Target, transcriptional regulatory protein DegU from Firmicutes bacterium ADurb.BinA052: MSRTRVIIADDRREVRSGLRAVLEEEQARFVIIEAADLRQLMSQLQHLCVDLVLLDWELGPISGRDILAMLKGVCPSTRVVALSARPEARSSALASGATAFVLKADCVEAVLTAVRSAMGSRGDDQWKEGMR

Starting nanobody, numbered sequentially along its chain: QVQLVESGGGLVQPGRSLRLSCAASGYTIANSALAWYRQAPGKQRELVASILPDGRTYYADSVKGRFTISRDNGKNTVYLQMNSLKPEDTAVYYCNVDYGEYWGQGTQVTVSS

All structures and binding outcomes here are computed predictions, with no measurements behind them.

## Step 1: position 99

Problem: In the starting design, the first template, CDR3 residue Tyr99 packs against target Leu38, Arg39, Met42 and Met70. What does p.Tyr99Lys do?

Solution: The variant is predicted to bind far worse and is dropped. No reliable pose emerges, probably because charged lysine cannot replace a ring on this largely hydrophobic patch.

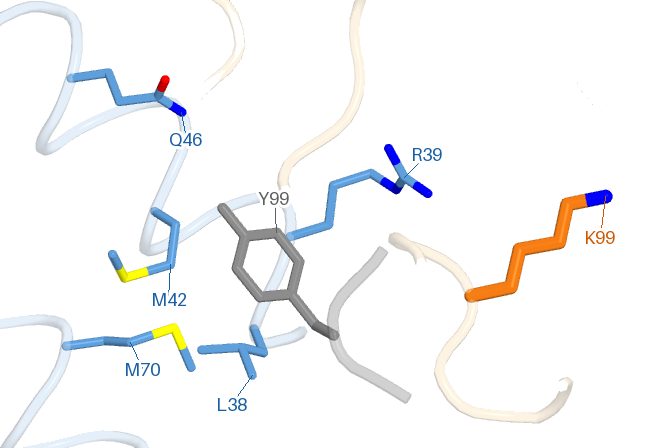
The edit p.Tyr99Lys, overlaid on the template's pose near Leu38, Arg39, Met42 and Met70, with the old side chain gray, the new orange and target residues blue. Dashes in these pictures mark polar contacts in a single prediction; a bond that most other predictions lack is treated as absent in the text.

## Step 2: position 27

Problem: Tyr27 in CDR1 only grazes target Arg39. Does p.Tyr27Ile matter?

Solution: The modelled interface improves, and this becomes the template. Ile27 makes no lasting target contact, so the contacts leave the gain unexplained.

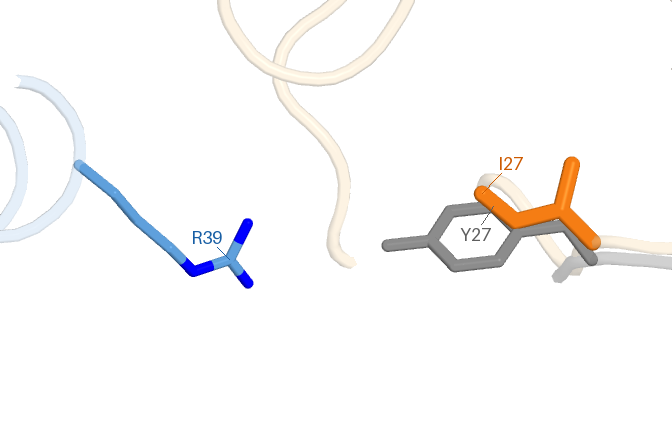
The edit p.Tyr27Ile with target Arg39.

## Step 3: position 52

Problem: Leu52 in CDR2 rests against target Gln46. How does p.Leu52Val fare?

Solution: Predicted binding improves, and the edit is kept. Val52 touches both Gln46 and target Val74, although binder Asp54 and Arg56 stop packing against Gln46. The shorter side chain may let the loop settle nearer Val74.

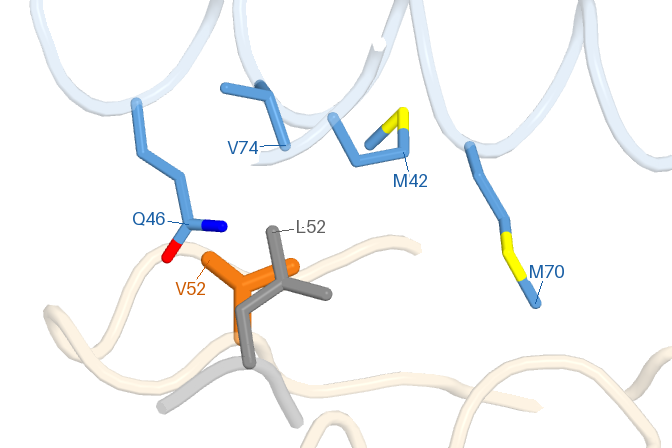
The edit p.Leu52Val among target Met42, Gln46, Met70 and Val74.

## Step 4: positions 52 and 54

Problem: Val52 contacts target Gln46 and Val74, while Asp54, also in CDR2, just brushes Gln46. What follows from combining p.Val52Leu and p.Asp54Asn?

Solution: Predicted binding is about the same, so the template stands. Leu52 keeps both contacts, and Asn54 packs against Gln46 and hydrogen-bonds to it through its own backbone. Binder Arg56 loses its bond to the Gln46 backbone, perhaps offsetting that gain.

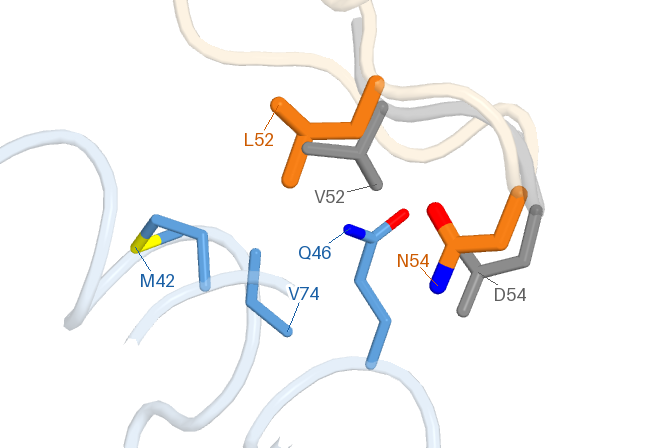
The edits p.Val52Leu and p.Asp54Asn near target Met42, Gln46 and Val74.

## Step 5: position 58

Problem: Tyr58 in CDR2 lies against target Ala69. What happens with p.Tyr58Ile?

Solution: This variant is predicted to bind better and becomes the template. Ile58 packs against target Met70 and Gly73 instead. Binder Tyr37 now touches target Asp66, and the backbones of binder Leu47 and Asp54 hydrogen-bond to Asp66 and Gln46 respectively, though binder Asp98 loses its packing against target Arg39. A compact hydrophobic group plausibly lets the helix sit closer.

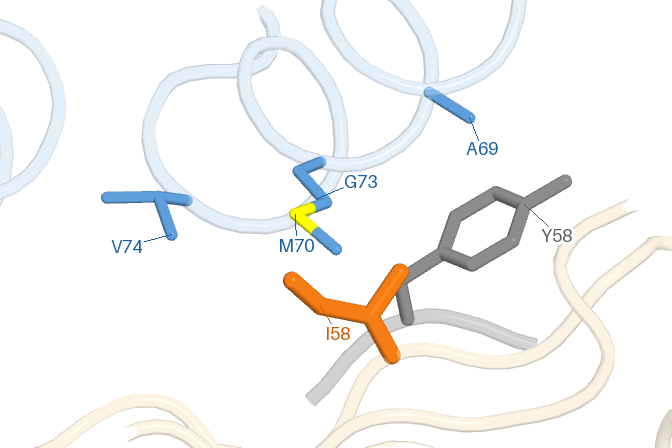
The edit p.Tyr58Ile beside target Ala69, Met70, Gly73 and Val74.

## Step 6: position 32

Problem: Ser32 in CDR1 has no persistent target contact. Does p.Ser32Asp change anything?

Solution: The modelled interface is essentially unchanged, and the edit is not kept. Asp32 also finds no steady partner.

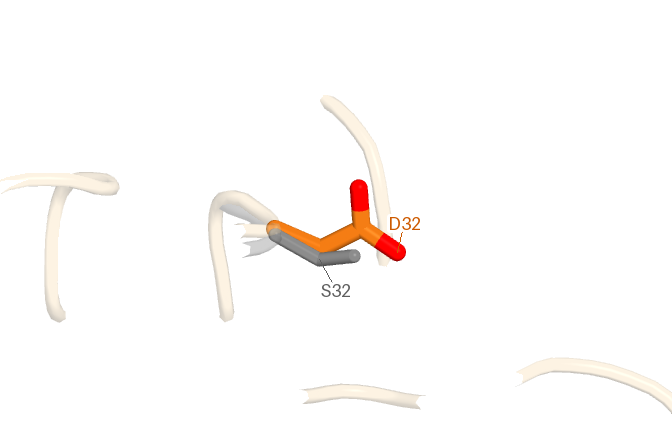
The edit p.Ser32Asp, with no target residue near enough to draw.

## Step 7: position 52

Problem: Val52 sits against target Gln46 and Val74. What is the effect of p.Val52Phe?

Solution: The modelled interface deteriorates, so valine stays. Phe52 additionally reaches target Met42 and Met70, but binder Tyr37 and Leu47 lose their new links to target Asp66, and Asp54 its bond to Gln46. Despite some gains in CDR3, the ring seems to push the binder out of position.

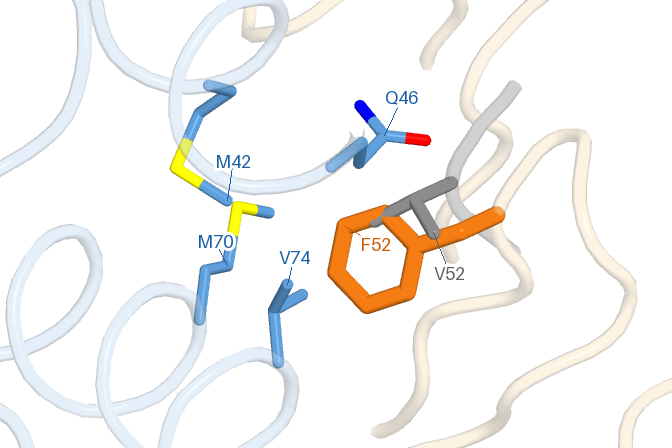
The edit p.Val52Phe among target Met42, Gln46, Met70 and Val74.

## Step 8: position 100

Problem: Gly100 in CDR3 skims target Pro61 and Ile62. How does p.Gly100Arg fare?

Solution: It is predicted to bind much worse and is discarded. The model finds no dependable pose; a side chain here may crowd the target loop or strain CDR3.

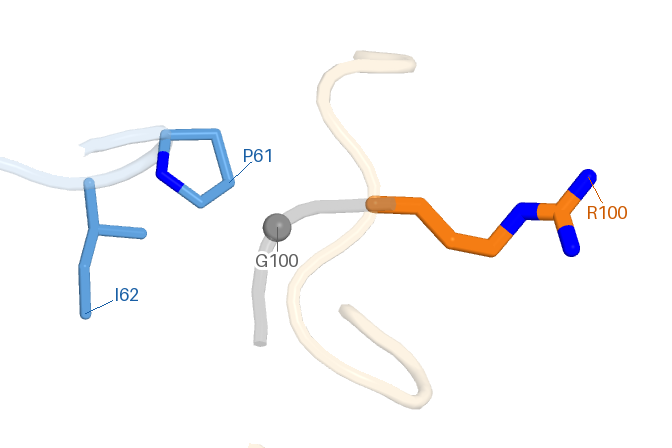
The edit p.Gly100Arg, overlaid on the template's pose beside target Pro61 and Ile62.

## Step 9: position 99

Problem: Tyr99 covers target Leu38, Arg39, Met42 and Met70. What does p.Tyr99Glu do?

Solution: The modelled interface deteriorates sharply, so tyrosine stays. No convincing pose remains. With both charges faring badly, the patch apparently needs a large, uncharged surface.

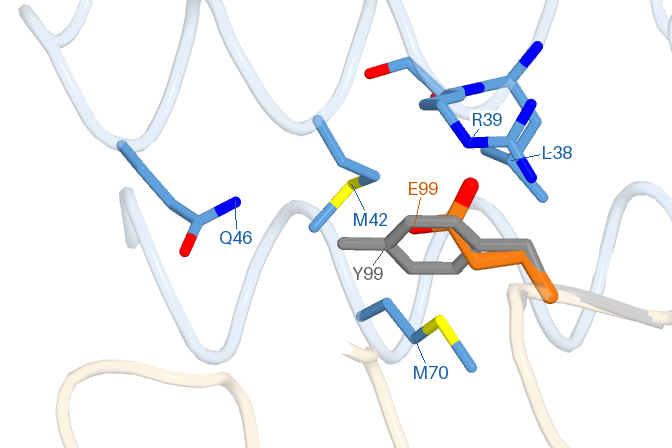
The edit p.Tyr99Glu, overlaid on the template's pose near target Leu38, Arg39, Met42 and Met70.

## Step 10: position 54

Problem: Asp54 packs against target Gln46 and hydrogen-bonds to it through its own backbone. What comes of p.Asp54Gln?

Solution: Predicted binding is far worse, and the template is retained. Gln54 still touches Gln46, but its side chain now bonds to that residue's backbone. This small rearrangement does not explain so large a loss.

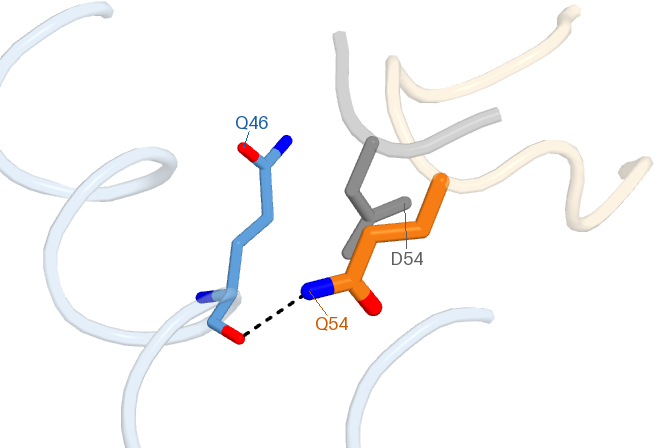
The edit p.Asp54Gln beside target Gln46.

## Step 11: position 100

Problem: Gly100 lies at the edge of target Pro61 and Ile62. What happens with p.Gly100Leu?

Solution: The variant is predicted to bind far worse and is set aside. Again no trustworthy pose appears, suggesting that bulk or lost flexibility matters more than charge.

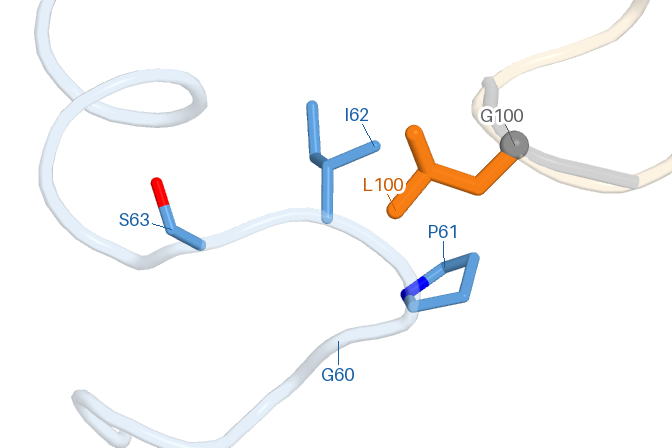
The edit p.Gly100Leu, overlaid on the template's pose beside target Gly60, Pro61, Ile62 and Ser63.

## Step 12: position 54

Problem: Asp54 touches and hydrogen-bonds to target Gln46. How does p.Asp54Asn fare alone?

Solution: The modelled interface deteriorates, so aspartate stays. Asn54 keeps both interactions, and binder Pro53, Arg56 and Tyr99 gain contacts, while Tyr37 leaves target Asp66. The negative charge may matter, though the contacts do not show why.

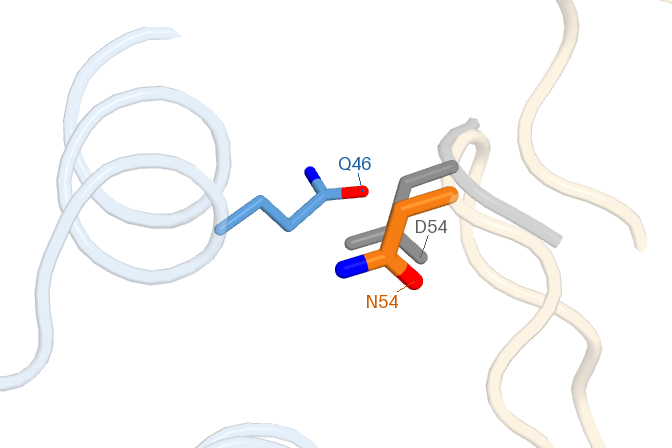
The edit p.Asp54Asn beside target Gln46.

## Step 13: position 100

Problem: Gly100 makes only glancing contact with target Pro61 and Ile62. What does p.Gly100Glu do?

Solution: Predicted binding is much worse, and glycine remains. Glu100 merely grazes target Arg39. Binder Glu101 meets Pro61, but Tyr37, Val52 and Asp54 each lose a contact. Positive, hydrophobic and negative replacements all fare badly, probably because the site needs glycine's small size or flexibility.

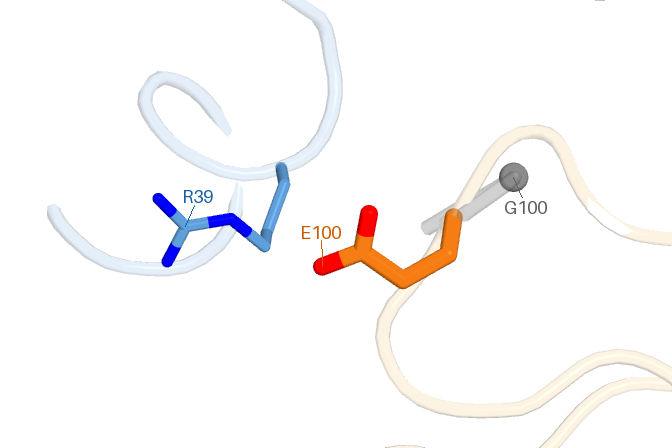
The edit p.Gly100Glu near target Arg39, with the old binder overlaid on the new pose.

## Step 14: position 56

Problem: Arg56 in CDR2 packs against target Val74 and hydrogen-bonds to its backbone. What follows from p.Arg56Trp?

Solution: The modelled interface deteriorates greatly, and the edit is dropped. Trp56 touches Val74 without the bond, while binder Val52 leaves Val74 and Asp54 leaves target Gln46. Arginine's flexible, hydrogen-donating side chain likely anchors the loop in a way the rigid ring cannot.

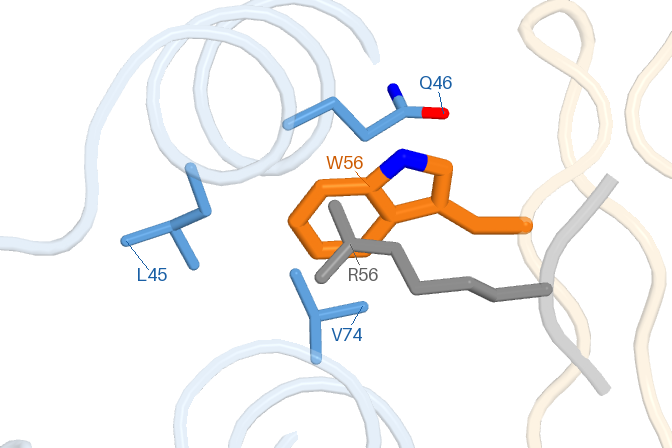
The edit p.Arg56Trp near target Leu45, Gln46 and Val74.

## Step 15: position 54

Problem: Asp54 rests on target Gln46, bonding to it through its own backbone. What is the effect of p.Asp54Lys?

Solution: It is predicted to bind worse, leaving the template in place. Lys54 touches Gln46 and bonds to that residue's backbone. Neighboring contacts reshuffle, and binder Leu47 and Arg56 lose their bonds to target Asp66 and Val74 respectively. A short, acidic residue seems to suit this loop.

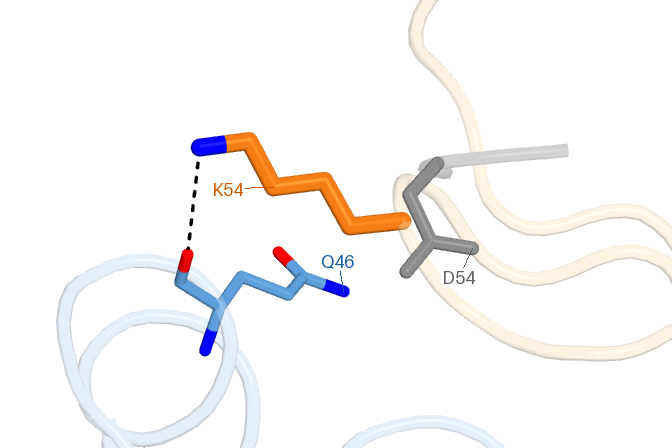
The edit p.Asp54Lys beside target Gln46, with the old binder overlaid on the new pose.

## Step 16: positions 32 and 98

Problem: Ser32 has no steady partner, and Asp98 in CDR3 forms a salt bridge with target Arg39. What do p.Ser32Asp and p.Asp98Gly do together?

Solution: The modelled interface improves, and both edits enter the template. Asp32 takes over the salt bridge, Gly98 only brushes Arg39, and binder Tyr99 gains a hydrogen bond to target Gln46. Since p.Ser32Asp alone made little difference, removing Asp98 may free Arg39 for Asp32, but p.Asp98Gly is never tested alone.

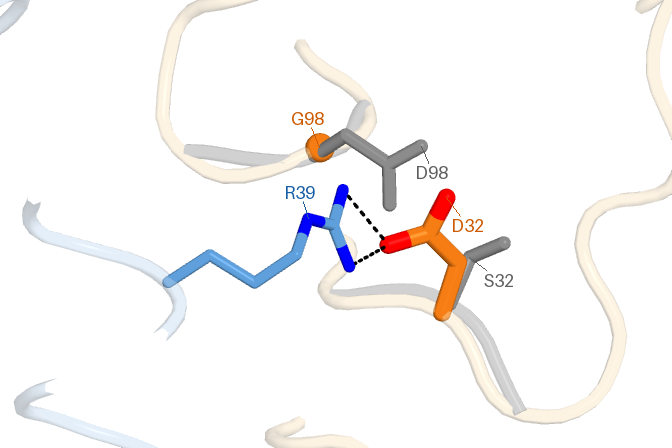
The edits p.Ser32Asp and p.Asp98Gly around target Arg39.

## Step 17: position 32

Problem: Asp32 now pairs with target Arg39. How does p.Asp32Pro fare?

Solution: The variant is predicted to bind far worse and is discarded. Pro32 holds no steady contact. The lost salt bridge is a likely cause, and proline may also distort CDR1.

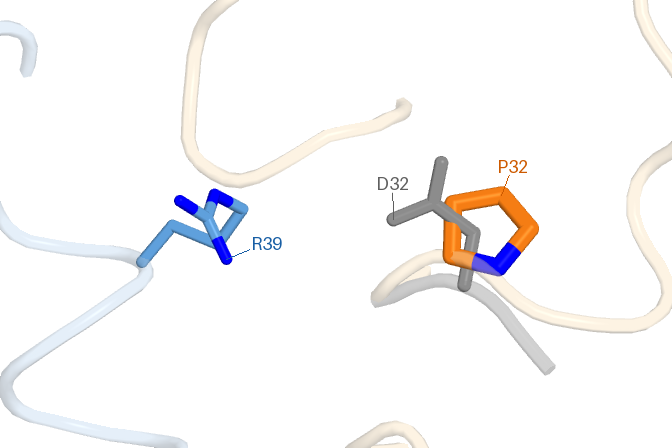
The edit p.Asp32Pro near target Arg39.

## Step 18: positions 54 and 101

Problem: Asp54 touches and bonds to target Gln46, while Glu101 in CDR3 forms a salt bridge with target Arg39. What comes of p.Asp54Gly with p.Glu101Gly?

Solution: Predicted binding worsens, and neither edit is kept. Gly54 scarcely reaches Gln46, and Gly101 has no stable contact. Either loss could be responsible.

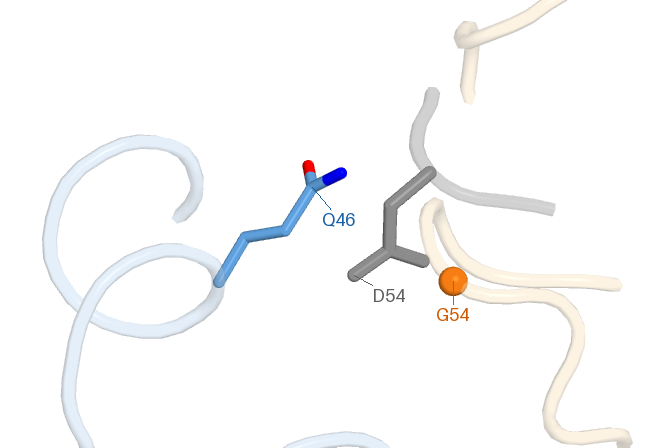
The edit p.Asp54Gly beside target Gln46.

## What the predictions favor

The best design, from step 16, carries p.Tyr27Ile, p.Ser32Asp, p.Leu52Val, p.Tyr58Ile and p.Asp98Gly. It has a confidently modelled interface and is predicted to bind far better than the start.

Final nanobody: QVQLVESGGGLVQPGRSLRLSCAASGITIANDALAWYRQAPGKQRELVASIVPDGRTIYADSVKGRFTISRDNGKNTVYLQMNSLKPEDTAVYYCNVGYGEYWGQGTQVTVSS

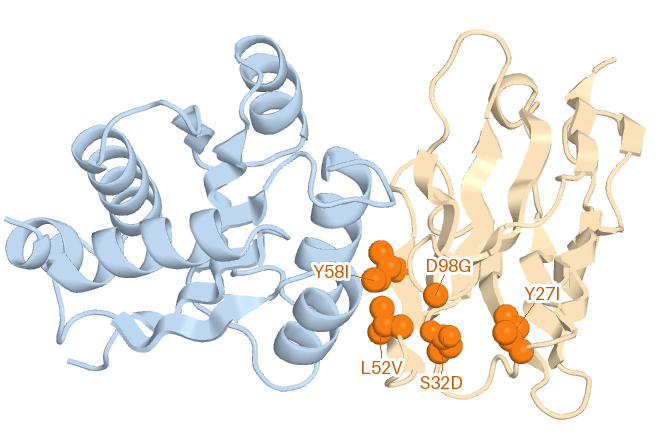
The final complex, with the target pale blue, the binder pale orange and side chains differing from the start as orange spheres.

The predictions favor an aromatic Tyr99 over target Leu38, Arg39, Met42 and Met70, with Gly100 beside it. Target Arg39 takes acidic partners, Asp32 and Glu101, alongside glycine at binder position 98. In CDR2, compact hydrophobic Val52 and Ile58 suit the helical surface, short acidic Asp54 meets target Gln46, and Arg56 bonds to the backbone of target Val74. Framework residues Tyr37, Arg45, Leu47 and Trp103, all unedited, complete the interface around target Ile62, Arg65, Asp66 and Met70.

The models disfavor charge at binder position 99, bulky side chains at 100, aromatic rings at 52, 56 and 58, proline at 32, and longer or uncharged replacements for Asp54.